Substitutions in a nanobody directed at a DUF1858 domain

The target is a DUF1858 domain-containing protein from a Trueperaceae bacterium.

Target sequence: MDPLTVGDVAKMKMAQLLRGAPEARAVLQRHGVDPLQRCHSAALNHMTLKQVLGRTCPVDDVEATLADLLELLGG

Starting nanobody, numbered sequentially rather than by an antibody scheme: QVQLVESGGGLVQAGGSLRLSCAASGFTSPINIMAWYRQAPGKEREWVAAIPSTNGSTRYADSVKGRFTISRDNAKNTVYLQMNSLKPEDTAVYYCNVFEIFRGGGAYDYWGQGTQVTVSA

Predicted starting complex, target first:
């Protein structure tokens, strides 16, 4: 069975990630995703992690952020 | 259709032990996270412990570390929560959760109906 990749995580919806793996919030905060910004709001229900981390609430190191999230998800 | 069937809750005295079980069926992704959450009256639901289907690390909330152990039987798609040294503040409805993850980024979460755990002084 093929394991998850960083590319798979990048395509996940932010809202689904936070609902299914709430520990991801701490990972995102460590990488500078400010919880007071709209990147955690219900308006992001359709946005992928790639869209949020690359544009809406950008982080300095998207690859490192996705890698930490992948580890959290068992990848 | 995904089904989650929880069992093992009950009334126990402080210092005692309980083991919760959750049998899950109907999800197809081999990549998933099984978890326990709990909700005490008047409080928000809180995460307790999680175990991924792969060789990732088990994780625990700080309030239960050293007392609770999560485990899973992948052949039976069953997750367990061994609760030792129980305290009255562990009193809550405990919910089983499965977070199913697919290649390509699809994901789905499923919840059980909960099982009551009551810890008396």
């Amino acid at each position: 069975m093929d394991p998850l990749t960083v590319g798979d995580v990048a395509k996940m919806k932010m809202a689904q990630l936070l609902r299914g793996a709430p520990e991801a919030r701490a990972v995102l905060q460590r990488h500078g995703v400010d919880p007071l910004q709209r990147c955690h709001s219900a308006a992001l229900n359709h946005m992928t992690l790639k869209q949020v981390l690359g544009r809406t609430c950008p982080v300095d190191d998207v690859e490192a952020t996705l890698a930490d999230l992948l580890e959290l998800l068992g990848g | 259709q995904v089904q989650l069937v929880e069992s093992g809750g009950g009334l126990v005295q402080a210092g005692g032990s309980l083991r919760l079980s959750c049998a899950a069926s109907g999800f197809t992704s081999p990549i998933n996270i099984m978890a326990w959450y709990r909700q005490a009256p008047g409080k928000e639901r809180e995460w307790v412990a999680a175990i991924p289907s792969t060789n990732g690390s088990t994780r625990y909330a700080d309030s239960v570390k050293g007392r609770f152990t999560i485990s899973r039987d992948n052949a039976k798609n069953t997750v367990y929560l061994q609760m030792n040294s129980l305290k009255p503040e562990d009193t809550a409805v405990y919910y089983c959760n499965v977070f199913e993850i697919f290649r390509g980024g699809g994901a789905y979460d499923y919840w059980g109906q909960g099982t009551q755990v009551t810890v008396s002084a």

All structures and binding effects described here, however plausible, were computed rather than measured.

1. The substitutions N32T/E100R altered the nanobody's CDR1 and CDR3, at residues with no steady target contact. The modelled interface deteriorated, and the starting design remained the parent. No reliable pose emerged, so the loss could not be traced to particular contacts.

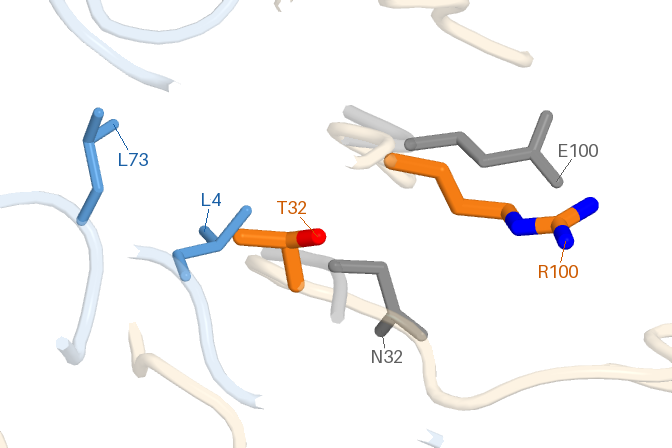
Nanobody substitutions N32T/E100R with target L4 and L73, showing old side chains in gray, new ones in orange and target residues in blue. Each close-up shows one of several predicted models, with close polar atoms joined by dashes; the description keeps to bonds found in a majority of the models.

2. S29F/R103N replaced a CDR1 serine without steady contacts and a CDR3 arginine that formed salt bridges with target D2 and D8 and lay against L4. The pair was predicted to destabilize the complex and was discarded. F29 reached target M1, while N103 hydrogen-bonded to D8. In this setting, a neutral amide may not have made up for the lost salt bridges.

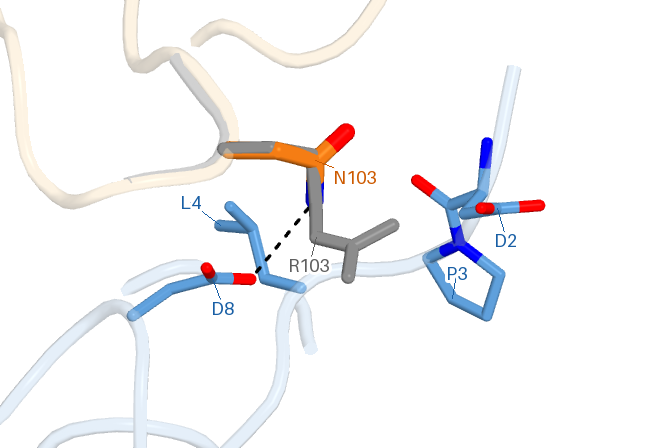
R103N with target D2, P3, L4 and D8.

3. F99L/D109S changed two CDR3 residues. F99 had rested on target M12, Q16, G20 and A21, and D109 had formed a salt bridge with target R19. The modelled interface deteriorated sharply, leaving the parent in place. The variant had no dependable pose. Leucine may have been too small to cover the ring's patch, although the charge was removed at the same time.

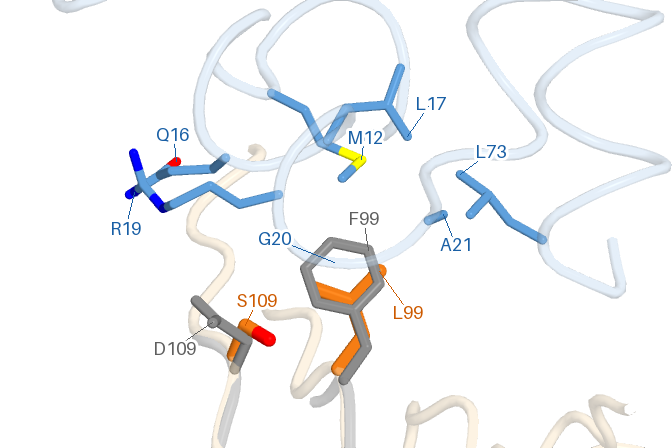
F99L/D109S with target M12, Q16, R19, G20 and A21.

4. In S29F/I33R, the CDR1 serine substitution was combined with replacement of an isoleucine that leaned on target L73. This variant was predicted to stabilize the complex and became the parent. R33 lay along target A21 and L73, hydrogen-bonded to the G20 backbone and formed a salt bridge with E23, whereas F29 only grazed M1. Arginine probably suited the site because its stem preserved nonpolar contact while its tip reached polar partners. The gain came despite loss of the salt bridge between nanobody D109 and target R19.

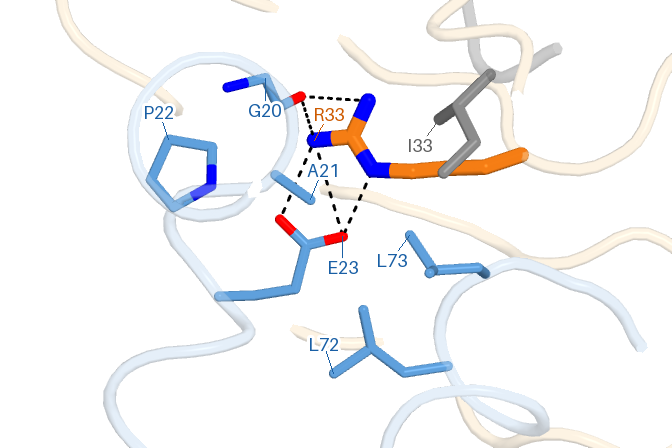
I33R with target G20, A21, E23 and L73.

5. A50R/I101F enlarged a CDR2 alanine touching target E23 and a CDR3 isoleucine nestled against target L4, M12 and L73. The modelled interface was essentially unchanged in quality, and the parent was retained. R50 formed a salt bridge with target E71 and a hydrogen bond to the L72 backbone, while F101 extended the hydrophobic contact to V9 and L70. Losses elsewhere, including that of nanobody R33 against target A21, may have offset these additions.

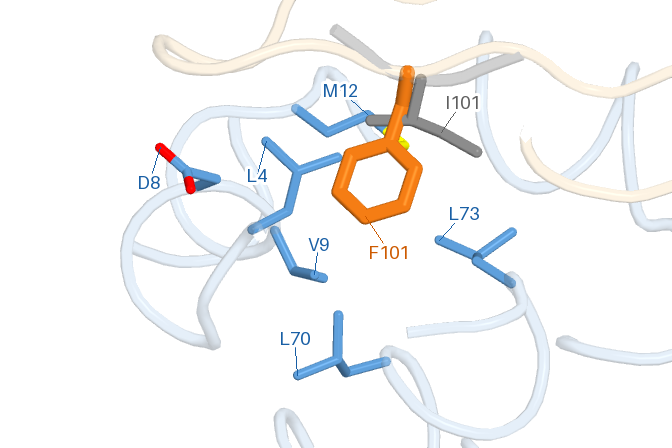
I101F with target L4, V9, M12, L70 and L73.

6. T54I/G105F replaced a CDR2 threonine that had no steady contact in this parent and a CDR3 glycine that skimmed target D8, K11, M12 and Q16. A large destabilization of the complex was predicted, and neither substitution was kept. No reliable pose was found. A phenyl ring may not have fitted where glycine ran so close to the target, but T54I could also have contributed.

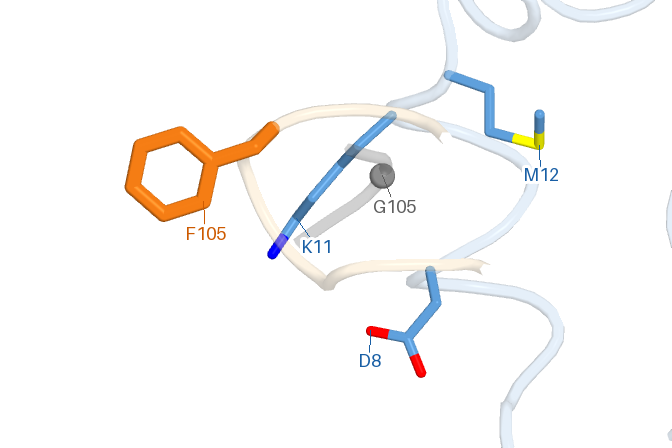
G105F with target D8, K11 and M12, the variant laid onto the parent's pose.

7. G56D/R59G lay within CDR2. G56 had no steady partner, while R59 rested against target E23 and close to the like charge of target R30. The modelled interface deteriorated, so the parent stood. Neither new residue engaged the target, and nanobody P30 lost contact with target M1. Any relief of repulsion was apparently outweighed by the lost packing or by the added aspartate.

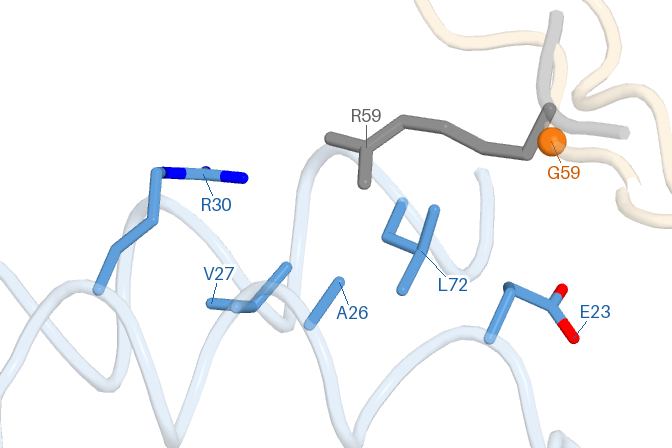
R59G with target E23, R30 and L72.

8. R103N/D109Q neutralized the CDR3 arginine that paired with target D2 and D8, together with an aspartate that now only brushed target G20. The modelled interface improved, and both substitutions were carried forward. N103 hydrogen-bonded to target D8 and the backbone of D2 and P3, and Q109 settled against G20. These backbone bonds, absent in variant 2, may explain the different result for asparagine, although Q109 and the changed parent could also have been responsible.

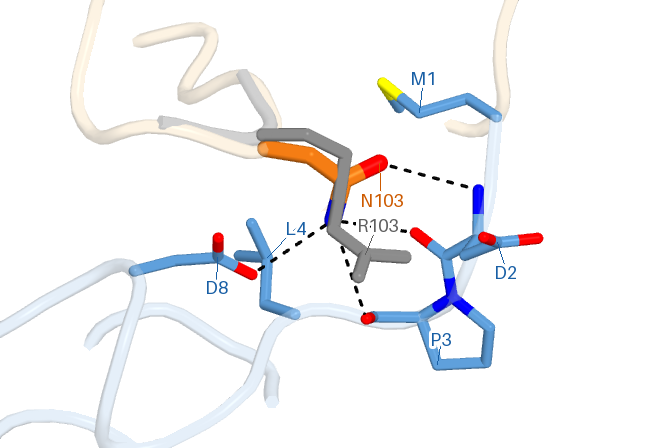
R103N with target D2, P3 and D8.

9. S53G/Q109H removed a CDR2 hydroxyl that hydrogen-bonded to the backbone of target G74 and exchanged the glutamine lying on target G20. The variant was predicted to destabilize the complex and was set aside. H109 preserved the G20 contact, but G53 scarcely reached G74. The uncompensated loss of a hydrogen bond, or the flexibility of glycine, was a plausible cause.

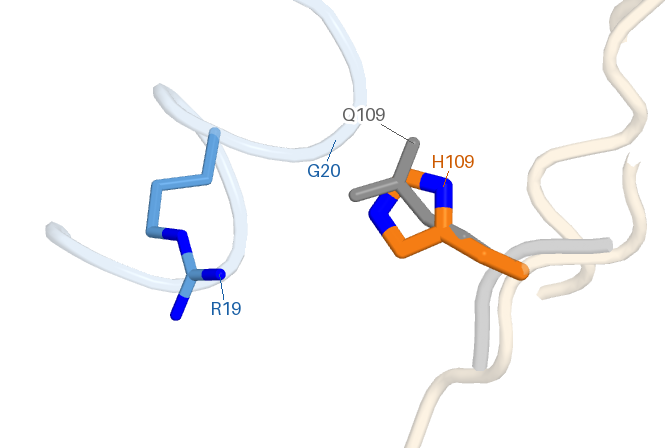
Q109H with target R19 and G20.

10. S53M/E100R replaced the same G74-bonded serine and reversed the charge of a CDR3 glutamate with no steady partner. With this pair the modelled interface improved, giving a new parent. M53 made no lasting contact and R100 only grazed target M1, but nanobody N32 and T54 both gained hydrogen bonds to the target's G74 backbone. The benefit therefore seemed indirect. E100R had also appeared in variant 1, where N32 was replaced, so its effect may have depended on its neighbors.

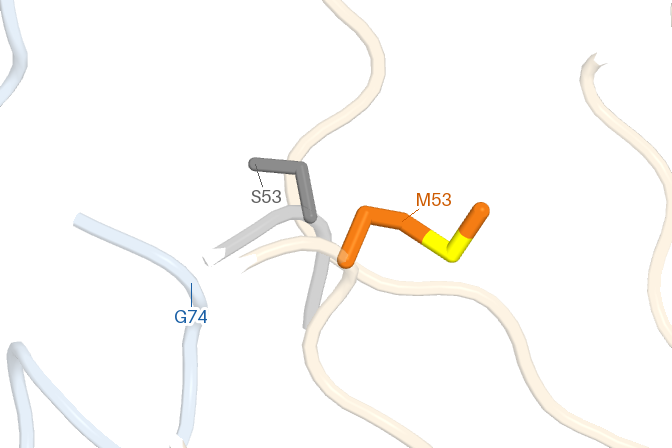
S53M with target G74.

11. R33I/N103P restored the original isoleucine in place of the arginine engaging target G20, A21, E23 and L73, and put proline in place of the asparagine bonded to target D2, P3 and D8. The changes were predicted to destabilize the complex and were not adopted. I33 retained only the L73 contact, P103 hardly met D8, and nanobody N32 lost its hold on target G74. Neither new side chain could donate a hydrogen bond, which probably accounted for the decline.

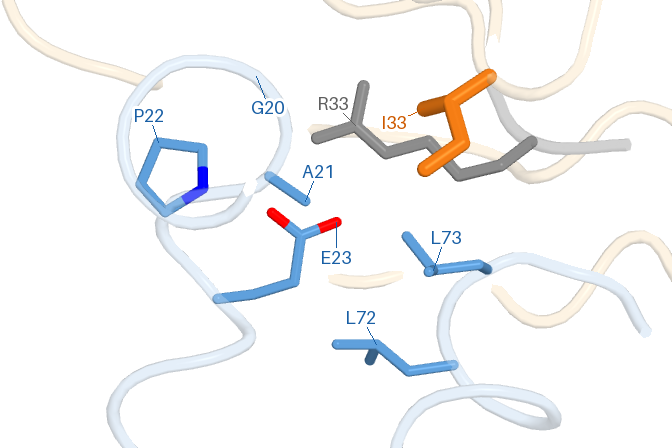
R33I with target G20, A21, E23 and L73.

12. F29I/G106Q changed a CDR1 phenylalanine with no steady contact and a CDR3 glycine at the fringe of target Q16. Predicted stability stayed about level, and the parent was kept. I29 lay against target M1, as did nanobody F102 and N103, while Q106 found no partner. Extra contact with the target's N-terminal residue appeared to be worth little.

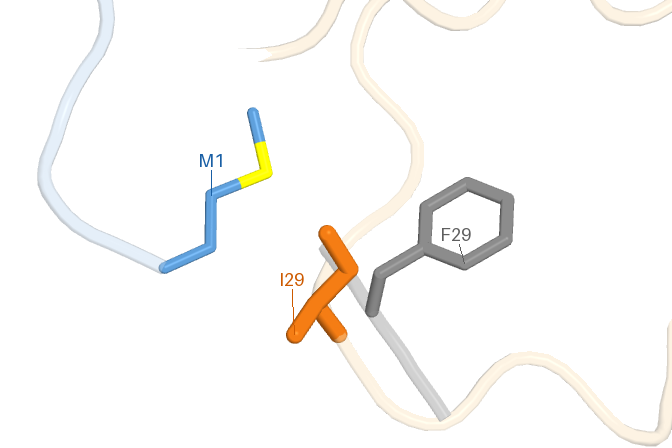
F29I with target M1.

13. A50K/P52Y added bulk to CDR2, where alanine touched target E23 and proline lightly met target E71, L72 and G74. The modelled interface deteriorated markedly, and the variant was dropped. K50 hydrogen-bonded to the target's L72 backbone and Y52 lay on G74, but nanobody N32 and R33 lost their bonds to the G74 and G20 backbone, respectively. The larger residues probably shifted the nanobody out of its earlier fit.

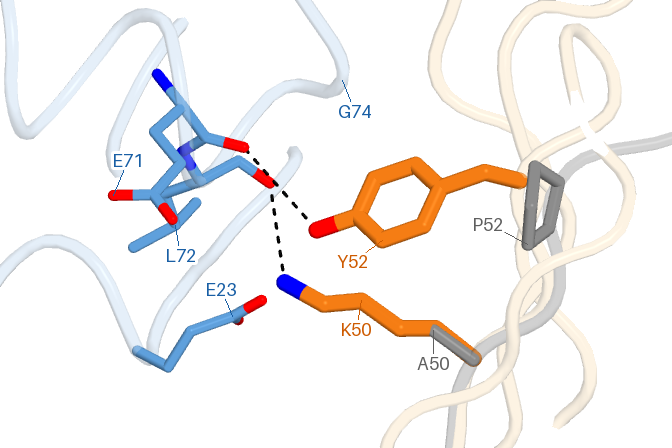
A50K/P52Y with target E23, E71, L72 and G74, the parent laid onto the variant's pose.

14. R33Y/P52Y placed tyrosines at the arginine spanning target G20, A21, E23 and L73 and at the proline beside target G74. This variant was predicted to destabilize the complex severely, and the parent was retained. Y33 touched target A21 and hydrogen-bonded to E23, without the salt bridge or the G20 bond. Y52 pressed on L73 and G74, and nanobody N32 again lost G74. The repetition suggested that tyrosine at 52 was disruptive, although it was never tested alone.

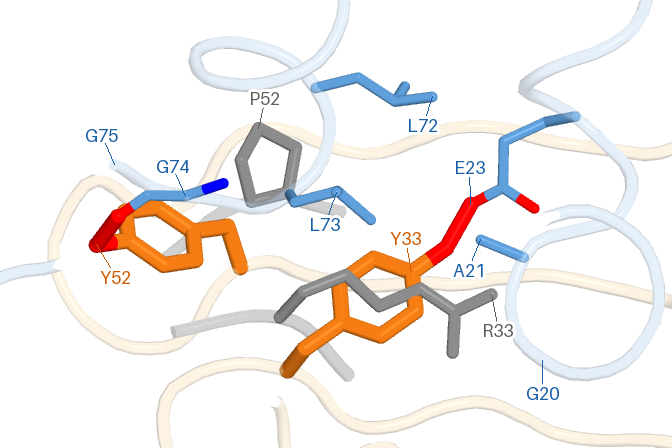
R33Y/P52Y with target G20, A21, E23, L73 and G74.

15. N32Y/N103R replaced two asparagines, the first bonded to the backbone of target G74 and the second to target D2, P3 and D8. The modelled interface deteriorated, and both asparagines were kept. Y32 lay against target L4 and G74 without the hydrogen bond, and R103 formed a salt bridge with D2 alone. Added bulk and charge seemed to be poor compensation for well-placed amides.

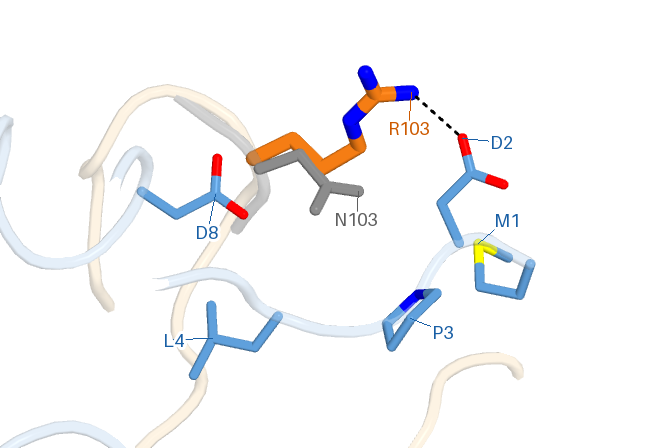
N103R with target D2, P3 and D8.

16. R33N/G56D shortened the arginine that reached target G20, A21, E23 and L73, and added a charge at a CDR2 glycine just touching target E71. The complex was predicted to be greatly destabilized, so the parent stayed. N33 only brushed target E23, L72 and L73, and D56 had no steady contact. Asparagine probably lacked the necessary reach and charge, though G56D, also present in variant 7, may have shared the blame.

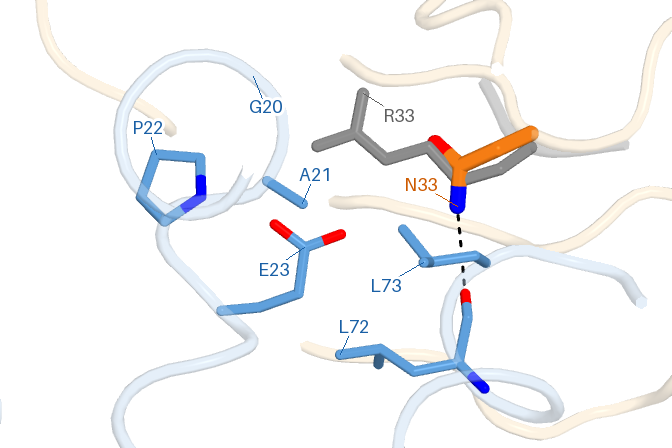
R33N with target G20, A21, E23 and L73.

The best design overall was variant 10, which carried S29F/I33R/S53M/E100R/R103N/D109Q. Its interface was modelled with confidence and was greatly improved over that of the starting nanobody.

Final sequence: QVQLVESGGGLVQAGGSLRLSCAASGFTFPINRMAWYRQAPGKEREWVAAIPMTNGSTRYADSVKGRFTISRDNAKNTVYLQMNSLKPEDTAVYYCNVFRIFNGGGAYQYWGQGTQVTVSA

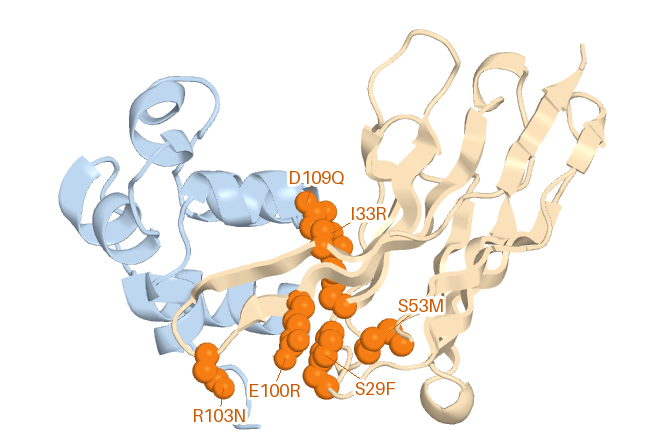
The final complex, with the target in pale blue, the nanobody in pale orange and side chains that differ from the start as orange spheres.

For this target, the predictions favored a hydrophobic center bordered by well-placed polar groups. Nanobody F99 and I101 together covered target L4, M12, G20, A21 and L73, and position 101 appeared to accept an aromatic ring as well. Position 33 favored arginine, long enough to lie across target A21 and L73 while bonding to G20 and E23. Nanobody Y37, W47, A50 and R59 supported the contact around target P22 and E23.

At the edges, the predictions favored small hydrogen-bonding side chains: N32 and T54 for the target's G74 backbone, and N103 for target D2, P3 and D8, assisted by the backbone of nanobody G104. Changes to avoid, with the caution that all were tested in pairs, were replacement of R33, shrinkage of F99 or R59, large rings at 52 or 105, and aspartate at 56. Additional contacts brought no predicted gain when they displaced the existing bonds to the target's backbone at G20 and G74.